Researcher: The target is a Nudix hydrolase domain-containing protein from Lichtheimia, with this sequence: MLTASNPRPTGFPMAESNPPMAEKPKKKKPIRQAVGVVVGDPATGRILMLTSRKRQGALVLPRGERAEGEEADAAALRVLQEEGSIQATGVLNRLGTYIEANKRGKTIAHHWMYEIPYTRTTIITKRPPLPTSSAASQGEDEENNERTRVWVTFEQALQATMDRPMSRLALTNSSFAKHRQ

The starting minibinder is: MNAVEEVVARFAGFLKRQHPEWSDADVERYIDDAGRFIIEPQDSGSNIYIVSLRGVQWAVLLDKPPDFDPIRLN

Folding the sequences together gives this model.
């Protein structure tokens, strides 16, 4: 381990990030426009999480990109359908709007976080698979990209998002942060 | 320099004051290793920005001198 003094703030372990540094092109990166959602079941108080594609065993809130020209709340609903297979008709609250910046102070992303309540009418099956165009696709196997939904307690959601500050902020701003005082 | 750049610069200076043994590279690594330097602007014209880093929130007050320490909120 390095001797670098990387003091660990209380409550956050230092994550061992892998340095999978691919070569970076020199071009300017566009500022990412991202949305995320807290989906809560008011009958149980449980929060929707999804299995992470990248960290086995980890859980994340549903999130994705906001397309150019797309309203942020519409993006949140679309992302929930695409990532969580849940169709909802509207958002309940905007939980926060955040700027992510690098160490030089350059903005690298904007984030919008929304709360969406779960009701029985909000669950759908997988996206329909198809256009009939056989597109296919040789070598396309996106069908296995669906994430598993896991409903956890609020405290479990906080634990699962210890290293994801916008997810933690959104959870703490949500209706499910009971007695938030 | 825009306001977000100023907030980050002031917070980096604050980290160096808290950790005088850190080089500039140590500060940059601390911020990069956190992965999520999150800034929430407050009302327009207030010059107040909430910075979240490693689960701690700080108020950065741009109408104060650059060496005024951010105020811890939690």
């Amino acid at each position: 381990m390095l001797t670098a003094s990387n003091p660990r703030p209380t409550g956050f372990p230092m994550a061992e990030s892998n340095p999978p540094m691919a070569e970076k092109p020199k071009k300017k990166k566009p500022i990412r426009q991202a949305v995320g959602v807290v989906v809560g079941d008011p009958a149980t108080g449980r929060i929707l999480m999804l299995t992470s594609r990248k960290r086995q065993g980890a859980l994340v809130l549903p999130r994705g990109e906001r397309a150019e020209g797309e309203e942020a709340d519409a993006a949140a609903l679309r992302v929930l359908q695409e990532e969580g297979s849940i169709q909802a008709t509207g958002v309940l609250n905007r939980l926060g709007t955040y700027i992510e910046a690098n160490k030089r102070g350059k903005t690298i992303a904007h984030h919008w976080m929304y709360e969406i309540p779960y009701t029985r009418t909000t669950i759908i099956t997988k996206r329909p698979p198809l256009p009939t165009s056989s597109a296919a696709s040789q070598g396309e196997d996106e069908e296995n990209n669906e994430r598993t939904r896991v409903w956890v307690t609020f405290e479990q959601a906080l634990q699962a998002t210890m290293d994801r500050p916008m997810s933690r902020l959104a959870l703490t701003n949500s209706s499910f942060a009971k007695h938030r005082q | 320099m825009n306001a977000v750049e100023e907030v980050v610069a002031r917070f980096a200076g604050f980290l160096k004051r808290q950790h005088p043994e850190w080089s500039d590279a140590d500060v940059e690594r601390y911020i990069d290793d956190a992965g999520r330097f999150i800034i929430e602007p407050q009302d327009s014209g207030s010059n107040i920005y909430i910075v979240s880093l490693r689960g701690v929130q700080w108020a950065v007050l741009l109408d104060k001198p650059p060496d005024f320490d951010p105020i811890r909120l939690n």

Modeller: All structures and effects on binding here are computed predictions, not measurements.

Researcher: What do I31V and P41A do to the binder?

Modeller: The variant ranks worse than the start, which remains the parent, the design we build on. The substitutions trim side chains in helix 2 and strand 1. Neither design docks reliably, so contacts cannot explain the difference.

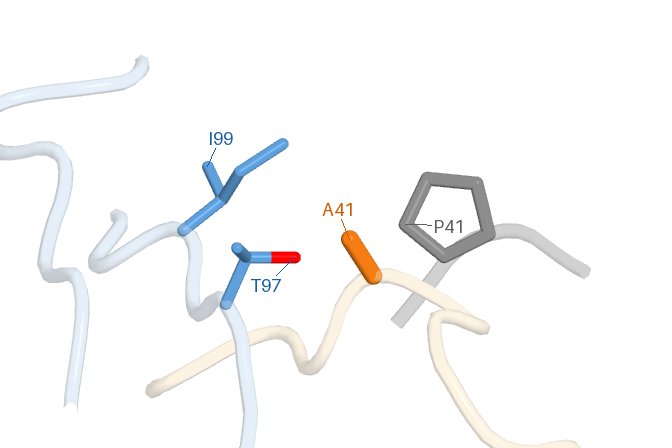
P41A beside target Thr97 and Ile99, with the old side chain gray, the new one orange and target residues blue. The close-ups each come from a single predicted structure, whose polar contacts are dashed; a bond that most other predictions lack is treated as absent in the text.

Researcher: And E5N with V8E, in helix 1?

Modeller: This also ranks worse. Position 5 loses a negative charge and hydrophobic position 8 gains one, but the binder's placement remains too uncertain to say why that matters.

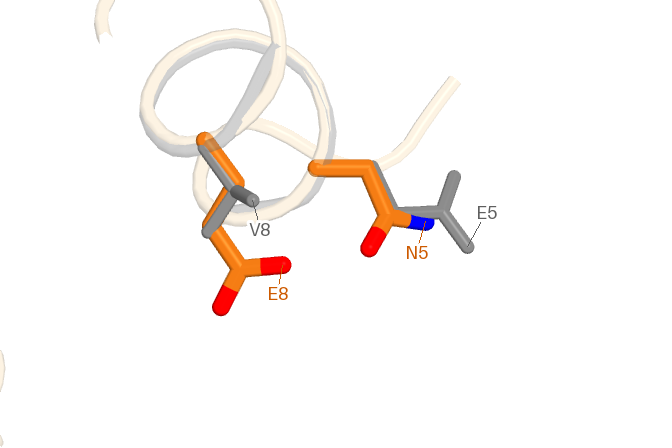
V8E and E5N, with the old binder overlaid on the new pose and no target residue near enough to draw.

Researcher: What about S52A and L53F, in strand 2?

Modeller: The modelled interface improves, and this becomes the parent. The binder now has a credible pose, with its Ala52 against target Pro165, a nonpolar contact that may suit alanine better than serine. Its Phe53 makes no consistent target contact, though either substitution could be responsible.

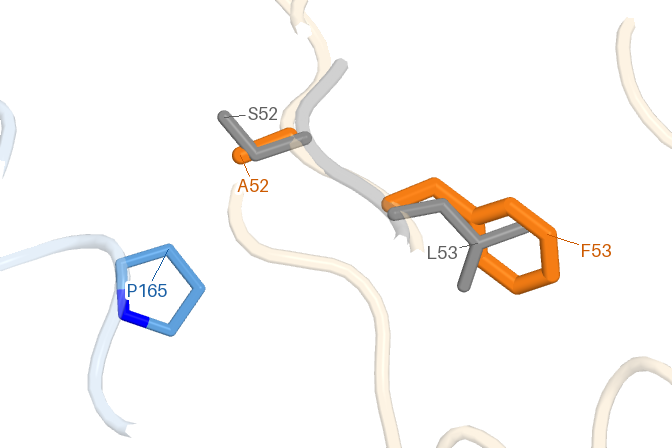
S52A and L53F with target Pro165, the old binder overlaid on the new pose.

Researcher: How do V8A and Q57R fare?

Modeller: They are predicted to destabilize the complex greatly. In the parent, Val8 rests on target Gly105, and Gln57 in strand 3 lies against target Leu169. The variant has no reliable pose. Shrinking one side chain may loosen packing, while the other substitution brings charge to a hydrophobic residue.

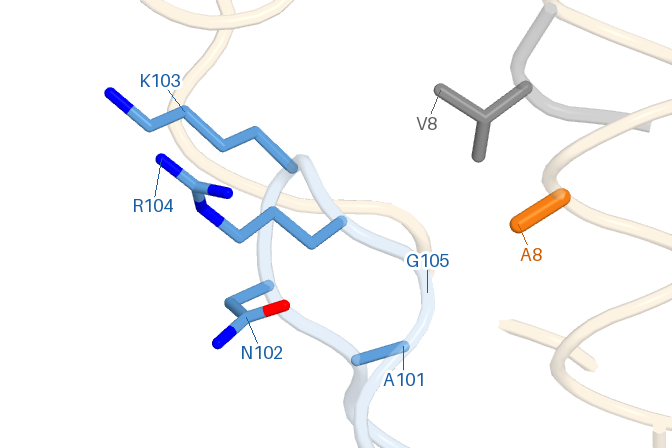
V8A beside the target stretch from Ala101 to Gly105.

Researcher: What happens with F37K and P41K, both in strand 1?

Modeller: The variant ranks far worse. The parent's Phe37 forms a backbone hydrogen bond with target Ala101, and its Pro41 sits against target Ile99. With lysines replacing both nonpolar residues, the binder no longer docks convincingly.

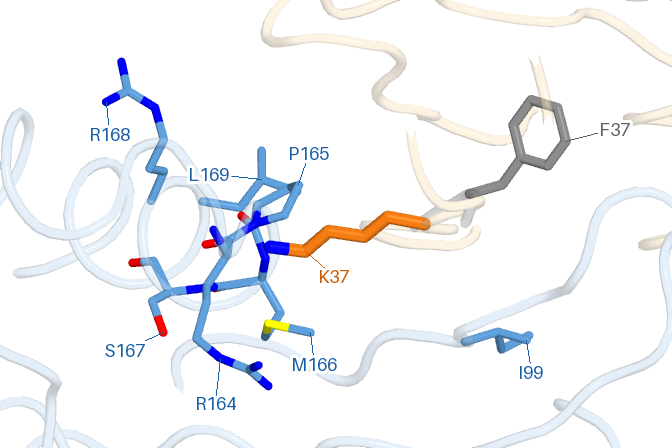
F37K overlaid on the parent's pose, with target Ile99 and Arg164 through Leu169.

Researcher: And F37I with P41K?

Modeller: This ranks far better and becomes the parent. Binder Ile37 keeps the backbone bond to target Ala101, while Lys41 has no steady partner. Binder Glu28 gains contact with target Lys103, and binder Ala52 leaves target Pro165. Only position 37 differs from the previous variant, so isoleucine is clearly favored over lysine, perhaps because a hydrophobic, strand-forming residue supports the backbone pairing. The gain over the old parent could involve both substitutions.

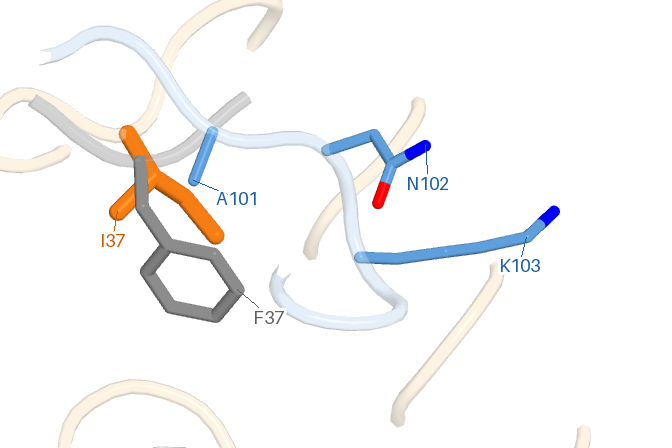
F37I beside target Ala101, Asn102 and Lys103.

Researcher: What do D32S and I37D do?

Modeller: The modelled interface deteriorates sharply, leaving no dependable pose. Serine cannot keep the salt bridge from Asp32, in binder helix 2, to target Lys103. Aspartate is a poor strand former and may also disrupt position 37's pairing with target Ala101.

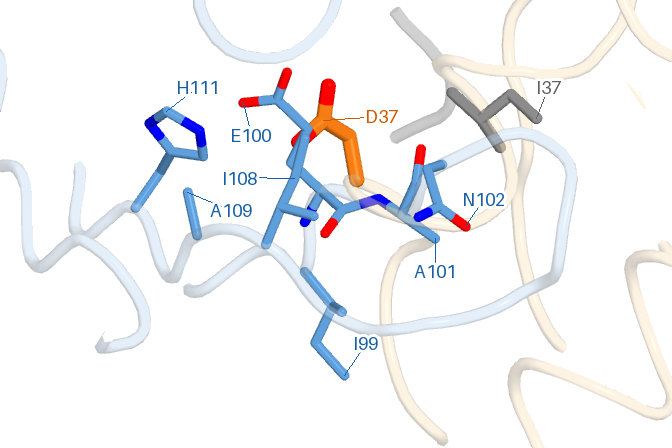
I37D overlaid on the parent's pose, with target residues including Ile99 through Asn102.

Researcher: How about E5D and D32Y?

Modeller: That ranks far worse, and the placement becomes uncertain. The parent's Glu5 touches target Gly105 and forms a salt bridge with target Lys106. The shorter aspartate may not reach, and tyrosine removes the charge that pairs with target Lys103, so both links to this loop may suffer.

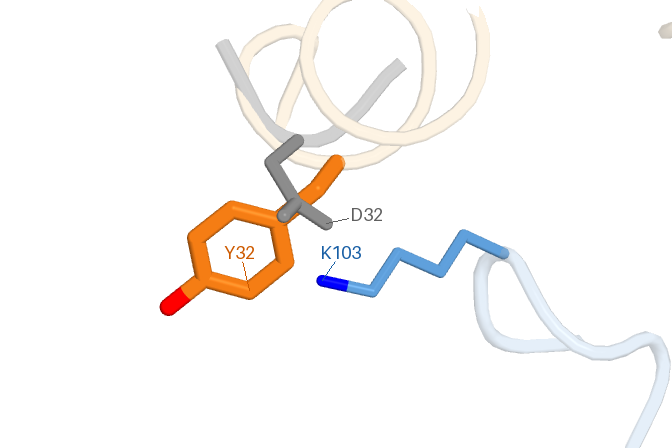
D32Y overlaid on the parent's pose, with target Lys103.

Researcher: What about V8L with R36N?

Modeller: The pair is predicted to destabilize the complex severely, with no clear docking left. The parent's loop residue Arg36 lies against target Glu100 and Pro165, though near the like charge of target Arg164. Asparagine shortens that reach, while leucine may fit less well than binder Val8 against target Gly105. Either could contribute.

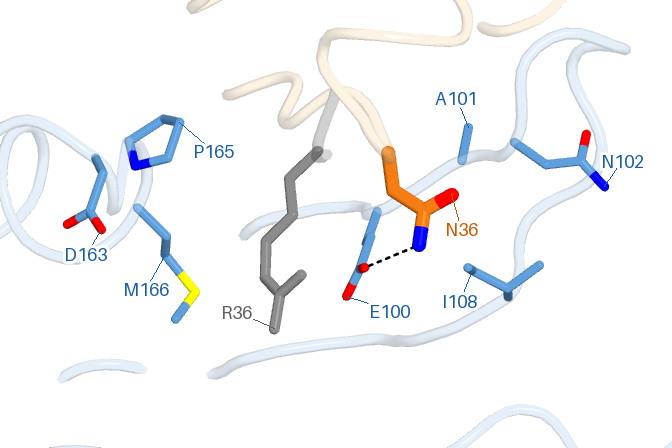
R36N among target residues including Glu100, Ala101, Asn102 and Pro165.

Researcher: And Q18E with E28L?

Modeller: These are predicted to stabilize the complex, and both carry forward into the new parent. Position 18, in helix 1, has no persistent target contact before or after. Position 28, in helix 2, touches target Lys103 in both designs. Leucine may suit that lysine's hydrocarbon stem, but the contacts do not settle the cause.

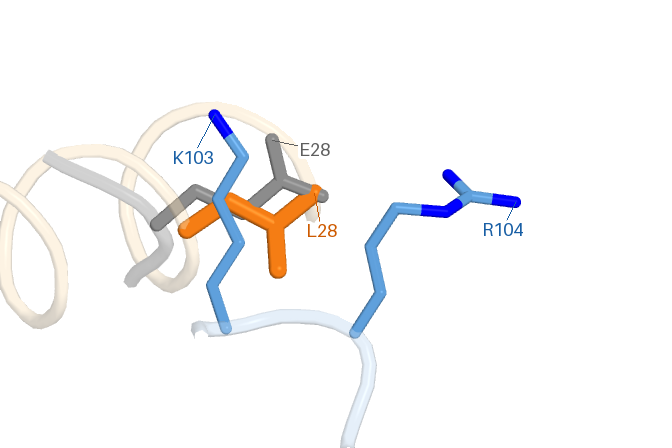
E28L beside target Lys103 and Arg104.

Researcher: What follows from I37A and I38R?

Modeller: The modelled interface deteriorates greatly, and no trustworthy pose remains. The parent's Ile38, in strand 1, nestles among target Tyr98, Glu100, Pro165 and Met166. Arginine probably fits this largely nonpolar patch poorly, and alanine may weaken the strand's pairing with target Ala101.

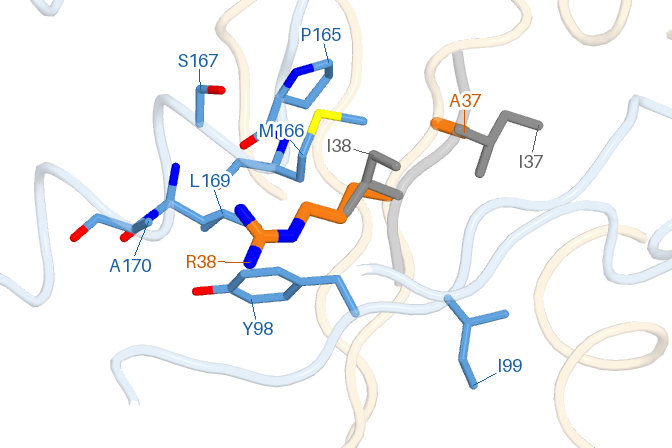
I38R and I37A overlaid on the parent's pose, with target residues including Tyr98, Pro165 and Met166.

Researcher: What if R36N comes with I37L?

Modeller: The ranking is essentially unchanged, so the parent stays. Binder Leu37 keeps the backbone bond to target Ala101. Asn36 trades arginine's salt bridge with target Glu100 for a hydrogen bond, touches target Ala101 and Asn102, and removes a positive charge near target Arg32 and Arg164. Elsewhere, binder Glu5 loses its salt bridge and binder Ala52 loses the parent's contact with target Leu169. Gains and losses may cancel. This tolerance of R36N casts suspicion on V8L earlier, although the backgrounds differ.

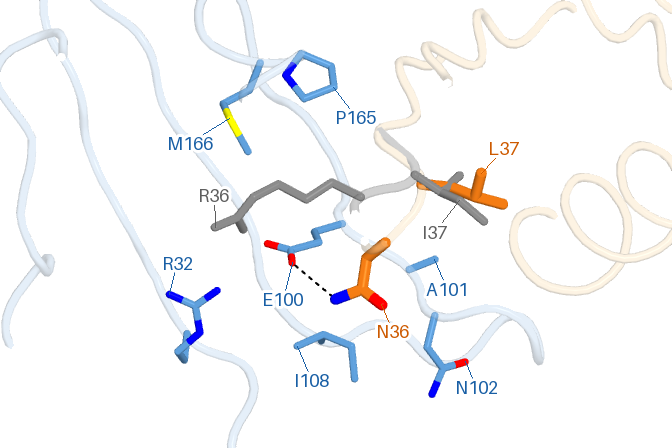
R36N and I37L with target residues including Arg32, Glu100, Ala101 and Asn102.

Researcher: And R36Q with Q57L?

Modeller: The variant ranks far worse. Binder Gln36 touches target Glu100 without the salt bridge, and Leu57 still meets target Leu169. The pose shifts: binder Ala52 moves from target Leu169 to Pro165, and binder Glu40 gains a hydrogen bond to target Asn173. The lost charge pairing or the shift may be costly, but neither substitution is isolated.

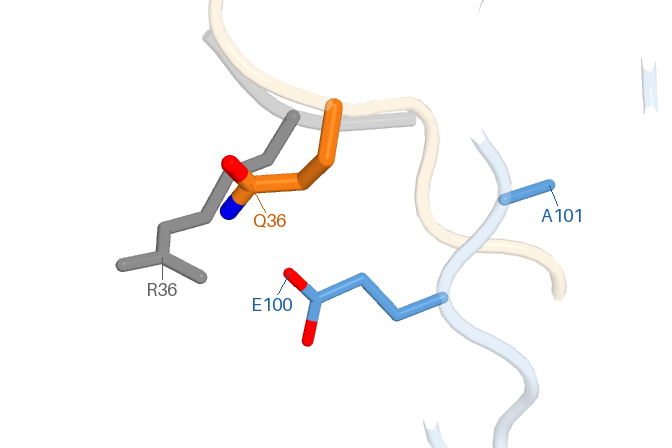
R36Q with target Glu100 and Ala101, the old binder overlaid on the new pose.

Researcher: How do R36G and I38W fare?

Modeller: They are predicted to destabilize the complex strongly. Binder Gly36 only grazes target Ala101, giving up arginine's packing and salt bridge. Trp38 stays in isoleucine's patch but exchanges target Tyr98 for His111. Binder Glu40 gains a hydrogen bond to target Asn173, and binder Lys41 pairs with target Thr97's backbone and touches Ile99 on that strand. Glycine's flexibility or tryptophan's bulk may outweigh these additions.

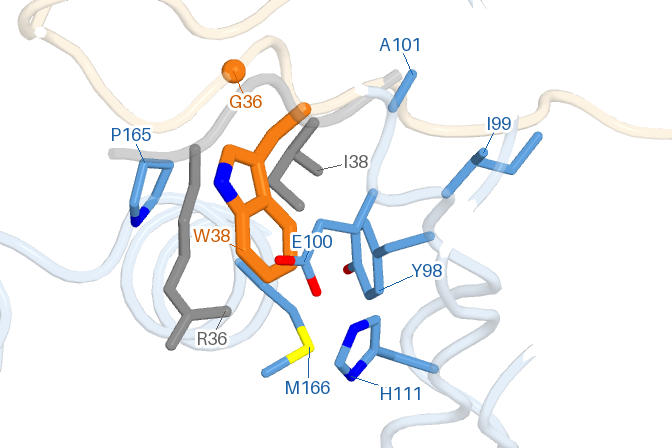
I38W and R36G with target residues including Tyr98, Glu100, His111 and Met166.

Researcher: What about E5Y and G55Y?

Modeller: The modelled interface deteriorates badly, with no settled placement. Tyrosine at 5 removes the salt bridge to target Lys106. The parent's Gly55 just brushes target Arg168, and its loop may not accommodate a large ring.

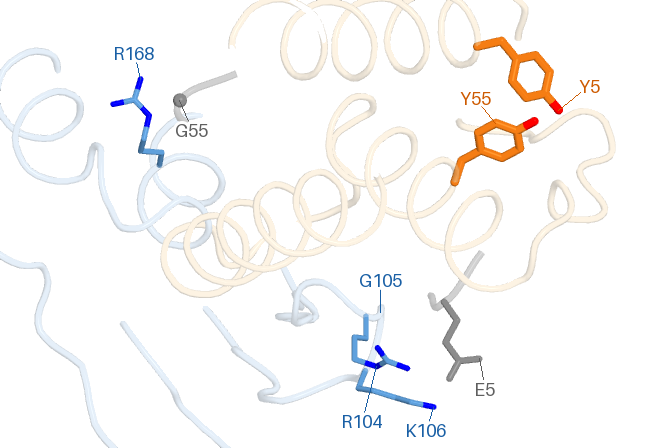
G55Y and E5Y overlaid on the parent's pose, with target Arg104, Gly105, Lys106 and Arg168.

Researcher: Which design is best overall?

Modeller: The one carrying Q18E, E28L, F37I, P41K, S52A and L53F. It ranks far better than the start and has a confidently predicted interface: MNAVEEVVARFAGFLKREHPEWSDADVLRYIDDAGRIIIEKQDSGSNIYIVAFRGVQWAVLLDKPPDFDPIRLN

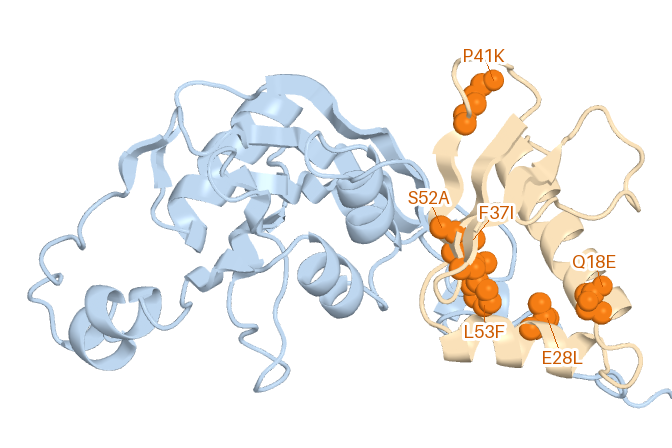
The final complex, with the target pale blue, the binder pale orange and side chains that differ from the start as orange spheres.

Researcher: What does this target want from a binder?

Modeller: The predictions favor a strand that pairs with the target's own, through backbone bonds from binder Ile37 and Ile39 to target Ala101 and Ile99. Position 37 suits a sizeable hydrophobic residue such as isoleucine, with leucine apparently tolerated. Binder Ile38 fills the patch around target Tyr98, Pro165 and Met166, while binder Ala52 and Gln57 cover target Leu169. Position 36 seems to need a side chain that bonds to target Glu100, as arginine or asparagine can.

They also favor helices that hold the target's basic loop: acidic Glu5 and Asp32 opposite target Lys106 and Lys103, valine at 8 against target Gly105, and nonpolar Leu28 and Ile31 along target Lys103.

They disfavor variants that put charge at binder position 37 or 38, resize Val8, or replace those two acids. Because the substitutions come in pairs, most of these single-position preferences remain inferences.